# Designing a minibinder against a Marinomonas DUF1330 protein

The target was a DUF1330 domain-containing protein from an unclassified Marinomonas, and the sequence used may represent just one domain of it.

Target sequence: MEIPLPVFLLIEAVPDPEQTEALNRYLAKVPTVFQTYGAVTVASYDIASQLRSAKMNNSAQVQGEPVSRGIAVISFPDRESILALFNAPAYQALVPDRDLAFKQVAFYIGSEPL

Starting binder, 71 residues: RYEEALRTLQEAAEGIDDPNSFFGKLIAYPLKRAALEAGDEEQAREILERGSRSSNPALRNAARKLLRALQ

Computed backbone of the complex, before any changes:
């Protein structure tokens, strides 16, 4: 008996506060589309601080700086499910609203950690 | 105006069953924007209190977290 290993989609997203209407349109449809391809949220974080190298000013102190972004880990049954989601017409129809709703968004495909 | 913003959020959240999902947590962003656009703390609190009584669990959770941040 063989148990398939899940694959993970990591999302880093910075909402645009001036585009909440586009975010509302995206949120109205995207969860169902993700669900169709077997997406399950494993972890989701509201990120308030980012560590950065100290700016050059005779300081080496690392400091937390305020940010506002989300990071999520979402499991899928396999890599093919993630690719099918992103190529699906139902998802592609949402991309214009996604691109308006977020100043930045990045998607990474990862395997289960070792 | 406040009622319209909440109605729009409730409609957007209808497809979200899990308040802890990525999309469930994103509801907080337009909700916070609606509260900030209210123009004063009393109206912002009223919007969030109305959201905290929503039938939608993601909207309820987002509103309750924002209310705690005001205290």
């Amino acid at each position: 008996m063989e148990i398939p290993l899940p694959v993970f989609l990591l999302i880093e997203a910075v909402p645009d506060p001036e585009q909440t209407e586009a975010l509302n349109r995206y949120l109205a449809k995207v969860p169902t589309v993700f669900q169709t391809y077997g997406a399950v949220t494993v972890a989701s974080y509201d990120i308030a601080s980012q560590l950065r190298s100290a700016k050059m000013n005779n300081s080496a102190q690392v400091q937390g700086e305020p940010v506002s972004r989300g990071i999520a880990v979402i499991s899928f049954p396999d890599r093919e499910s993630i690719l099918a989601l992103f190529n699906a017409p139902a998802y592609q129809a949402l991309v214009p609203d996604r691109d308006l709703a977020f100043k930045q968004v990045a998607f990474y495909i990862g395997s289960e950690p070792l | 105006r406040y009622e319209e913003a909440l109605r729009t959020l409730q409609e957007a959240a209808e497809g979200i069953d899990d308040p802890n999902s990525f999309f469930g947590k994103l509801i907080a962003y337009p909700l916070k924007r609606a509260a900030l656009e209210a123009g004063d703390e009393e109206q912002a609190r009223e919007i969030l209190e109305r959201g905290s009584r929503s039938s939608n669990p993601a909207l309820r959770n987002a509103a309750r977290k924002l209310l705690r941040a005001l205290q």

The site combined a helical stretch of the target (T20 to Q35), strand residues including I11, A13, T41, S44 and A72, and loop residues such as P17 and F102. The binder met it with its first two helices and the loop between them.

All structures and binding effects described here were computed, not measured in a laboratory. Each mutant was made from, and compared with, the best design so far, called the baseline.

## 1. N20→H

The predicted effect of N20→H on binding was neutral. This binder loop residue only grazed target T41 and S44, whether as asparagine or histidine, so the ring apparently had little to add. The baseline stayed.

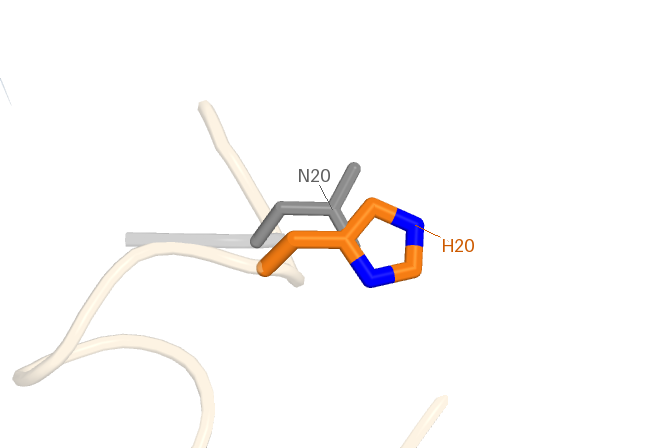
N20→H, with no target residue near enough to draw; close-ups show old side chains in gray, new ones in orange and target residues in blue. The close-ups each come from a single predicted structure, whose polar contacts are dashed; the text counts only contacts that most of the models share.

## 2. A12→D

With A12→D, the binder was predicted to underperform the baseline badly. The alanine, in helix 1, had rested against target N24, whereas the mutant could not be placed reliably. A carboxylate is costly to strip of water, which may explain its poor fit at a packed position. The change was dropped.

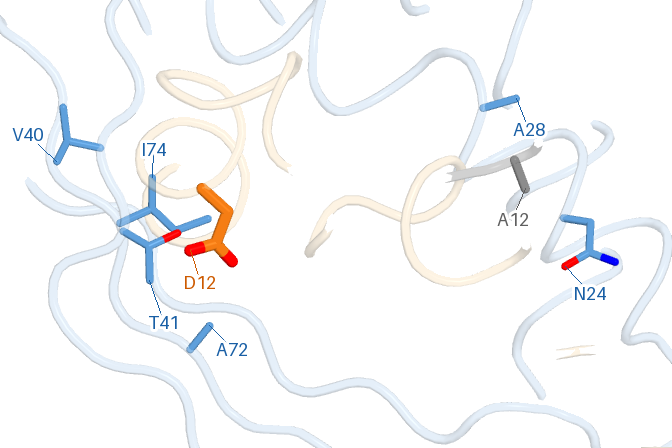
A12→D laid onto the earlier pose, with target residues including N24 and A28.

## 3. E14→K/I27→L

The E14→K/I27→L mutant was predicted to gain affinity. Position 14, in helix 1, had no lasting contact before or after, and position 27, in helix 2, still only brushed the target's L27. Elsewhere, binder Y29 gained a hydrogen bond to target S68. The charge reversal or leucine's greater helix preference might have helped, but neither could be credited alone. Both entered the baseline.

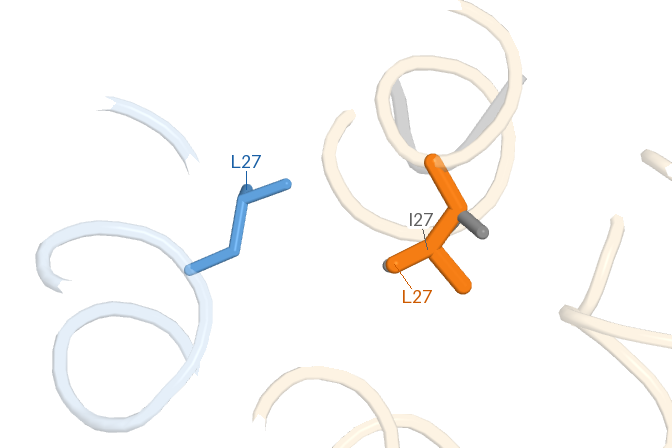
I27→L in the binder, beside the target's L27.

## 4. F23→V/L27→M

In mutant F23→V/L27→M, modelled binding was greatly diminished. Binder F23, in helix 2, had covered target L27, V30, P31 and F34, while binder L27 was marginal. No dependable pose emerged afterwards. Shrinking the ring to valine was the likelier cause, although the pairing left that unproven. Neither change was kept.

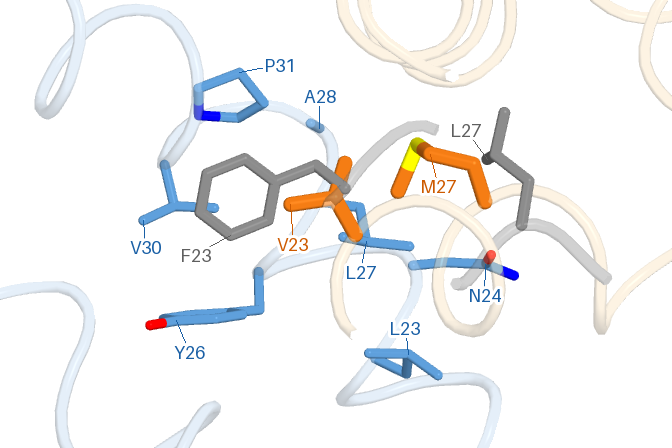
F23→V/L27→M laid onto the earlier pose, with target residues including L27, V30 and P31.

## 5. F22→G

F22→G was expected to weaken binding sharply. This helix 2 phenylalanine had lain against I11 and A72 on the target's strands, and without it the binder's placement became uncertain. Glycine probably left that nonpolar surface uncovered and may also have loosened the helix. F22 stayed.

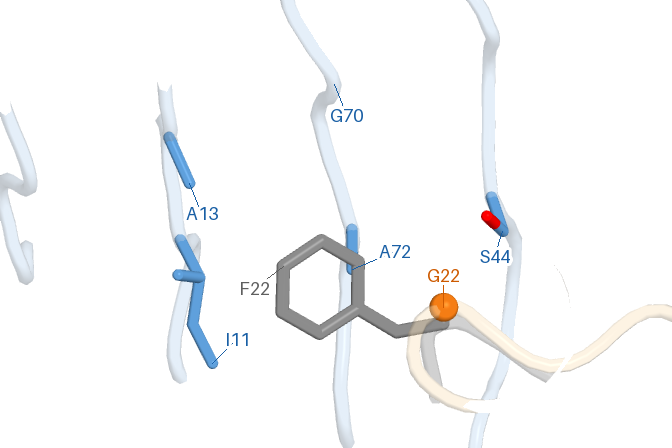
F22→G, with target I11, A13, S44, G70 and A72.

## 6. L26→F

For L26→F, the computed effect on binding was strongly unfavorable. The leucine, one turn along helix 2, had fitted against target L27 and F102; the mutant had no convincing binding mode. Both side chains are hydrophobic, so the larger, rigid ring presumably had the wrong shape for the space. The leucine was retained.

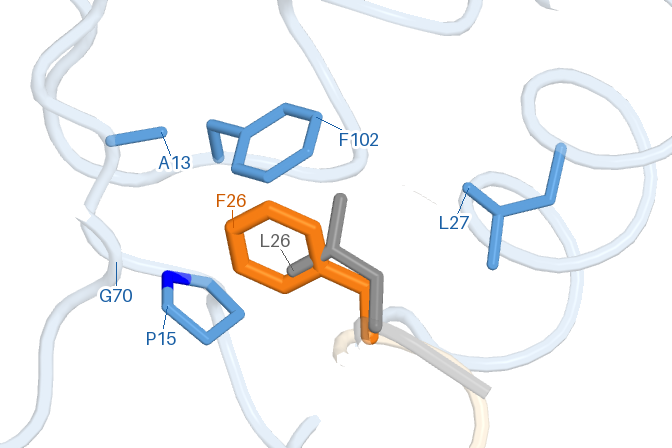
L26→F, with target A13, P15, L27, G70 and F102.

## 7. I16→K/R33→N

The I16→K/R33→N binder fell far below the baseline in predicted binding. Its loop residue I16 had leaned on target P31. R33, in helix 2, had packed against target T20, hydrogen-bonded to the P17 backbone and formed a salt bridge with E18. The mutant's pose was unreliable. Either a charge on nonpolar P31 or asparagine's shorter reach could have been responsible, and both changes were discarded.

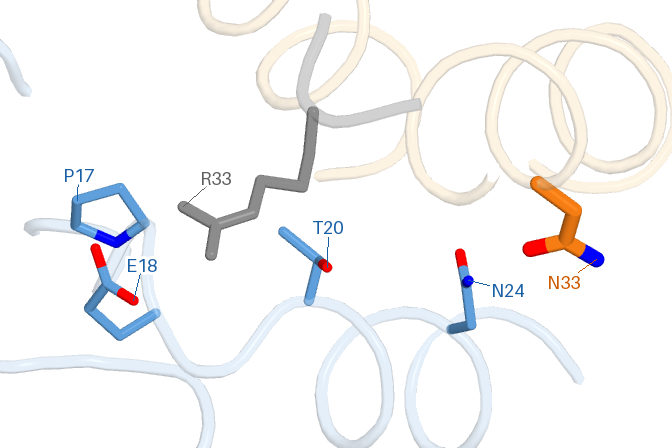
R33→N laid onto the earlier pose, with target P17, E18, T20 and N24.

## 8. P30→S

The P30→S mutant gained a great deal of predicted affinity. Proline, within helix 2, had sat against target T20 and N24, whereas serine hydrogen-bonded to N24. Serine also restored the backbone NH that proline lacks, so it plausibly suited both the helix and its polar neighbor.

Binder Y29 now packed against target L23, and R33 against P17. The gain came even though binder K25 lost its hydrogen bond to the target S44 backbone, Y29 its bond to S68, and R33 its salt bridge with E18. This mutant became the baseline.

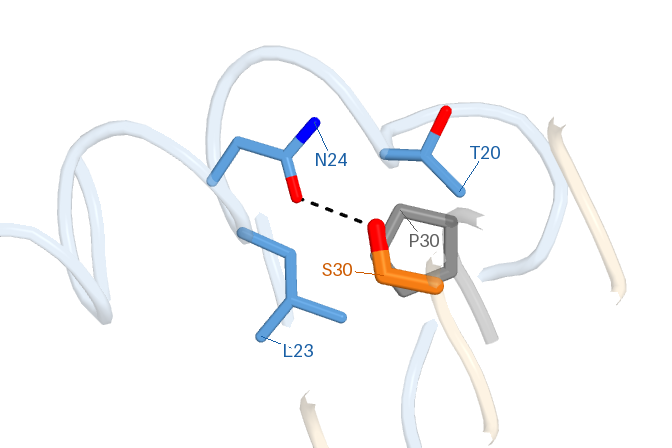
P30→S, with target T20, L23 and N24.

## 9. F22→H

In mutant F22→H, predicted binding dropped steeply. The binder's phenylalanine had by now spanned target I11, A13 and A72, and histidine gave no trustworthy pose. A smaller, polar ring seemed no substitute on this hydrocarbon surface, which agreed with the glycine result. The baseline stood.

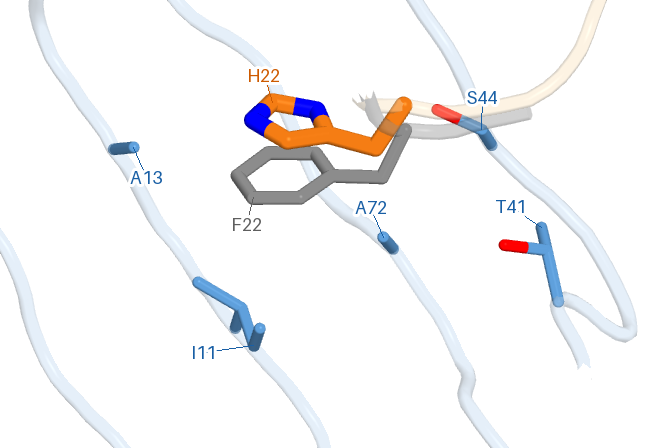
F22→H laid onto the earlier pose, with target I11, A13, T41, S44 and A72.

## 10. R33→F

R33→F was expected to weaken binding. Arginine had packed against target P17 and T20 and hydrogen-bonded to the P17 backbone. Phenylalanine lost that bond but extended the packing to P15 and S68. Binder Y29 left target L23 and hydrogen-bonded to D46 and the R69 backbone, while binder S21 came away from T41. The new contacts apparently did not make up for the old, and R33 was kept.

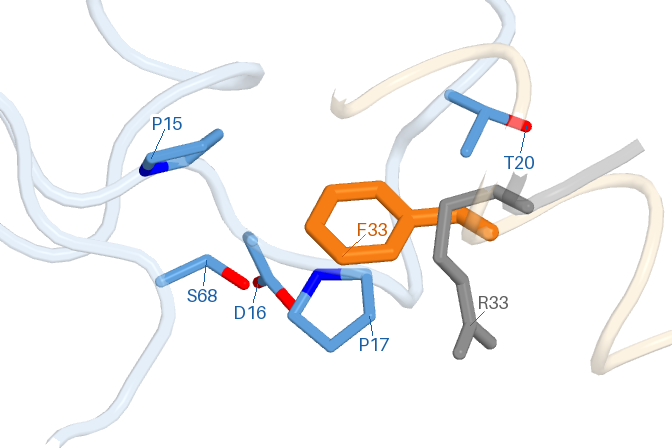
R33→F, with target P15, D16, P17, T20 and S68.

## 11. L9→E

The predicted effect of L9→E was a large loss of binding. This helix 1 leucine had scarcely reached target N24, and glutamate made no consistent contact. Nevertheless, the pose shifted and binder A12 lost its packing against target L27. Leucine may have supported the binder's own helix arrangement, and it was retained.

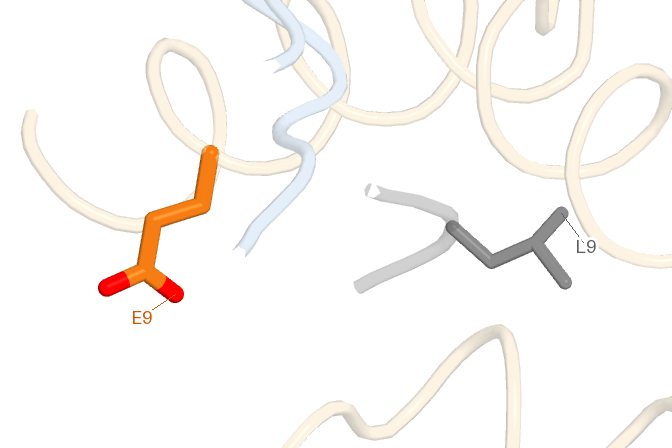
L9→E with the old binder laid onto the new pose and no target residue near enough to draw.

## 12. E37→T

With E37→T, the binder was predicted to perform like the baseline. Neither residue at this helix 2 position held a contact with the target, so the charge seemed dispensable. Binder A12 lost touch with target L27 at no evident cost. The change was not adopted.

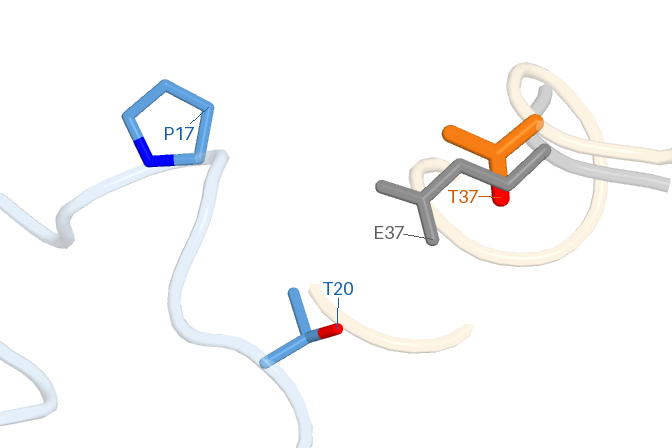
E37→T, with target P17 and T20.

## 13. Y2→V

The Y2→V mutant was predicted to gain affinity. Neither side chain, at the start of helix 1, engaged the target, and the only contact difference was that binder A12 no longer packed against target L27. The contacts did not explain the gain. V2 joined the baseline.

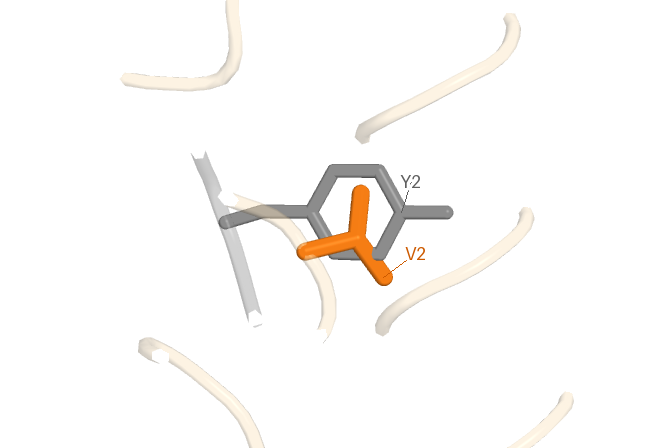
Y2→V, with no target residue near enough to draw.

## 14. E11→V/F23→I

In mutant E11→V/F23→I, computed binding was severely reduced. Binder E11, in helix 1, had only skimmed target A28, whereas F23 had covered L27, V30, P31 and F34. The complex could no longer be modelled with confidence. Suspicion again fell on the missing ring, though this mutant could not separate the changes. Both were dropped.

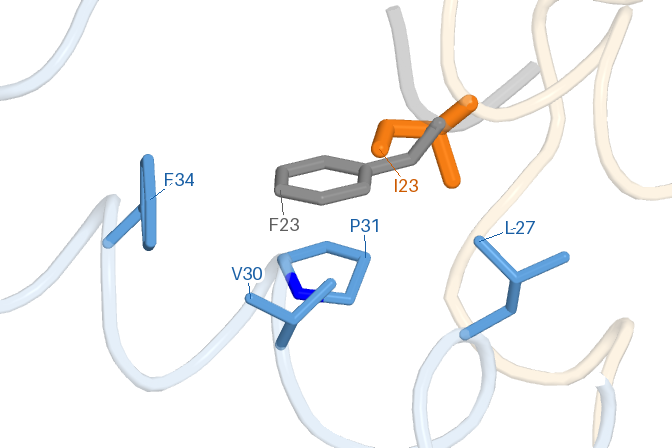
F23→I, with target L27, V30, P31 and F34.

## 15. L27→Y

L27→Y was expected to reduce affinity. Tyrosine turned the binder's glancing contact with target L27 into real packing, and binder K25 regained its hydrogen bond to the target S44 backbone. Binder I16, however, lost contact with target L27. The bulky polar ring may have fitted poorly among its neighbors. Leucine stayed.

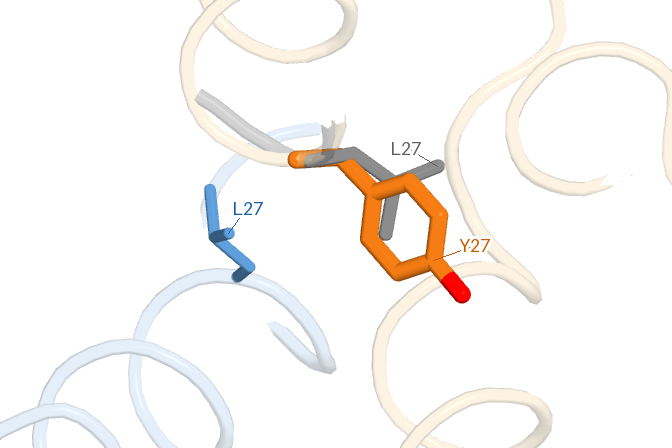
L27→Y in the binder, beside the target's L27.

## 16. A12→I

For A12→I, the modelled effect on binding was negligible. Isoleucine extended alanine's contact with target N24 to L27 and A28. Binder K25 gained a salt bridge with target D46, and R33 and E37 gained hydrogen bonds to the P17 backbone and T20, respectively. However, binder I16 and F23 both lost target L27, so gains and losses perhaps cancelled. Tolerance of isoleucine suggested that aspartate's problem had been charge rather than size. A12 was kept.

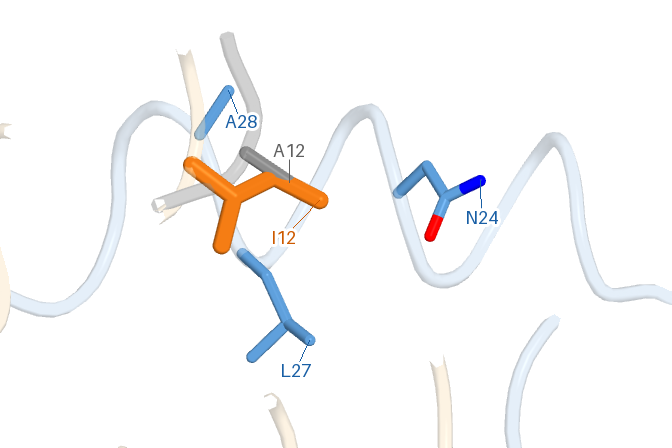
A12→I, with target N24, L27 and A28.

## 17. F23→I

With F23→I alone, the binder was predicted to fall well short of the baseline. Isoleucine still reached target L27 and V30, but not P31 or F34. Binder I16 lost target L27 and P31, and F22 traded A13 for G70; a regained bond from K25 to the S44 backbone did not compensate. This change was thus sufficient for a large predicted loss without E11→V, probably because only the ring spanned the whole patch. F23 stayed.

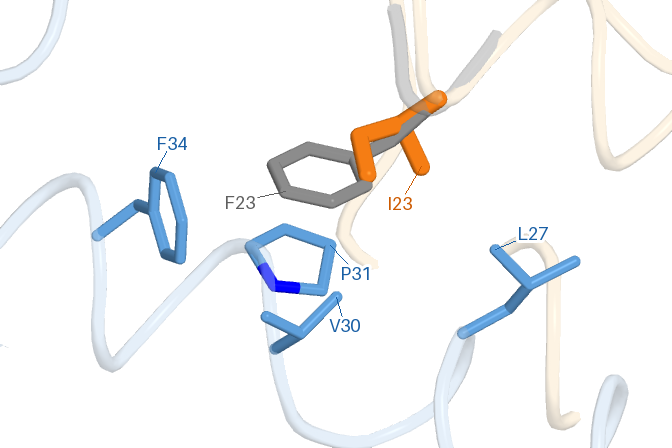
F23→I, with target L27, V30, P31 and F34.

## 18. L27→I

The L27→I mutant was predicted to keep the baseline's affinity. The restored isoleucine packed against target L27 more fully than leucine had, while binder I16 lost that contact. Tyrosine had caused the same exchange, so its penalty probably came from the ring itself. The tie hinted that E14→K had mattered in mutant 3, although the background had since changed. Leucine was retained.

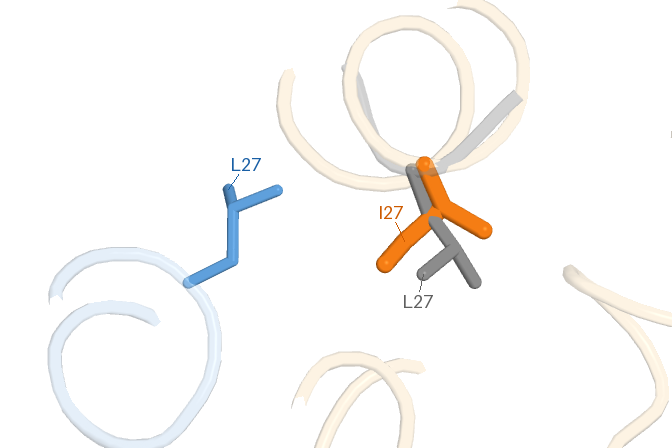
L27→I in the binder, beside the target's L27.

## 19. N20→S

In mutant N20→S, predicted binding was preserved. Like asparagine and histidine, serine made only slight contact with target T41 and S44, suggesting that this binder loop position accepted various polar side chains. The baseline stayed.

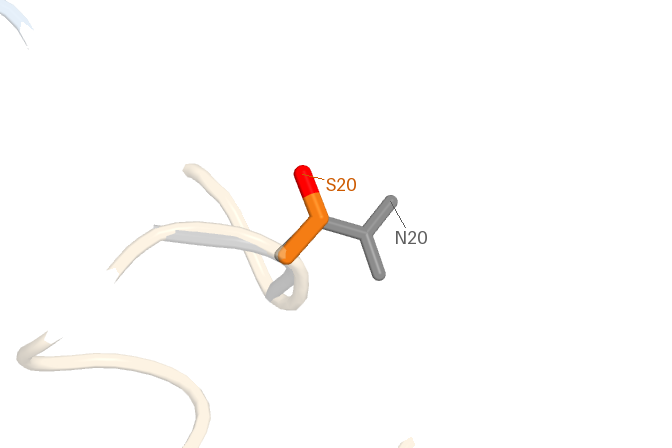
N20→S, with no target residue near enough to draw.

## The best design and what the target favored

The best design was the mutant from section 13, carrying Y2→V/E14→K/I27→L/P30→S. It was predicted to bind far better than the starting binder, with a confidently modelled interface.

Final sequence: RVEEALRTLQEAAKGIDDPNSFFGKLLAYSLKRAALEAGDEEQAREILERGSRSSNPALRNAARKLLRALQ

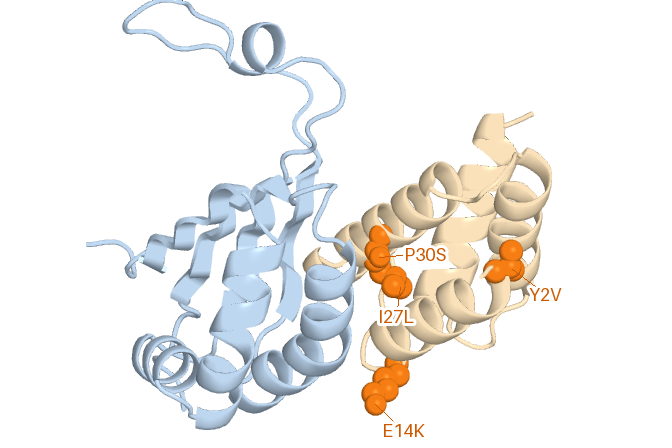
The final complex, with the target in pale blue, the binder in pale orange and side chains differing from the start as orange spheres.

The predictions favored a hydrophobic core on binder helix 2: phenylalanine at 22 against target I11, A13, A72 and I74, phenylalanine at 23 across target L27, V30, P31 and F34, and leucine at 26 against target L27 and F102. At binder position 30, they much preferred serine, hydrogen-bonded to target N24, over proline. At 33, against target P17 and T20, they preferred arginine to phenylalanine.

Around this core, binder I16 covered target L27 and P31, and Y29 met P15, L23 and S68, though neither was tested alone. The backbones of binder G15 and F22 hydrogen-bonded to target Q35 and T41, respectively. Binder positions 12 and 27 accepted aliphatic side chains, and 20 and 37 tolerated the polar changes tried. Valine at 2 was favored for unclear reasons.

The predictions argued against smaller or polar residues at binder position 22, smaller aliphatic ones at 23, aromatic rings at 26 or 27, and acidic residues at 9 or 12. Extra contacts brought no predicted benefit when they came at the expense of existing ones.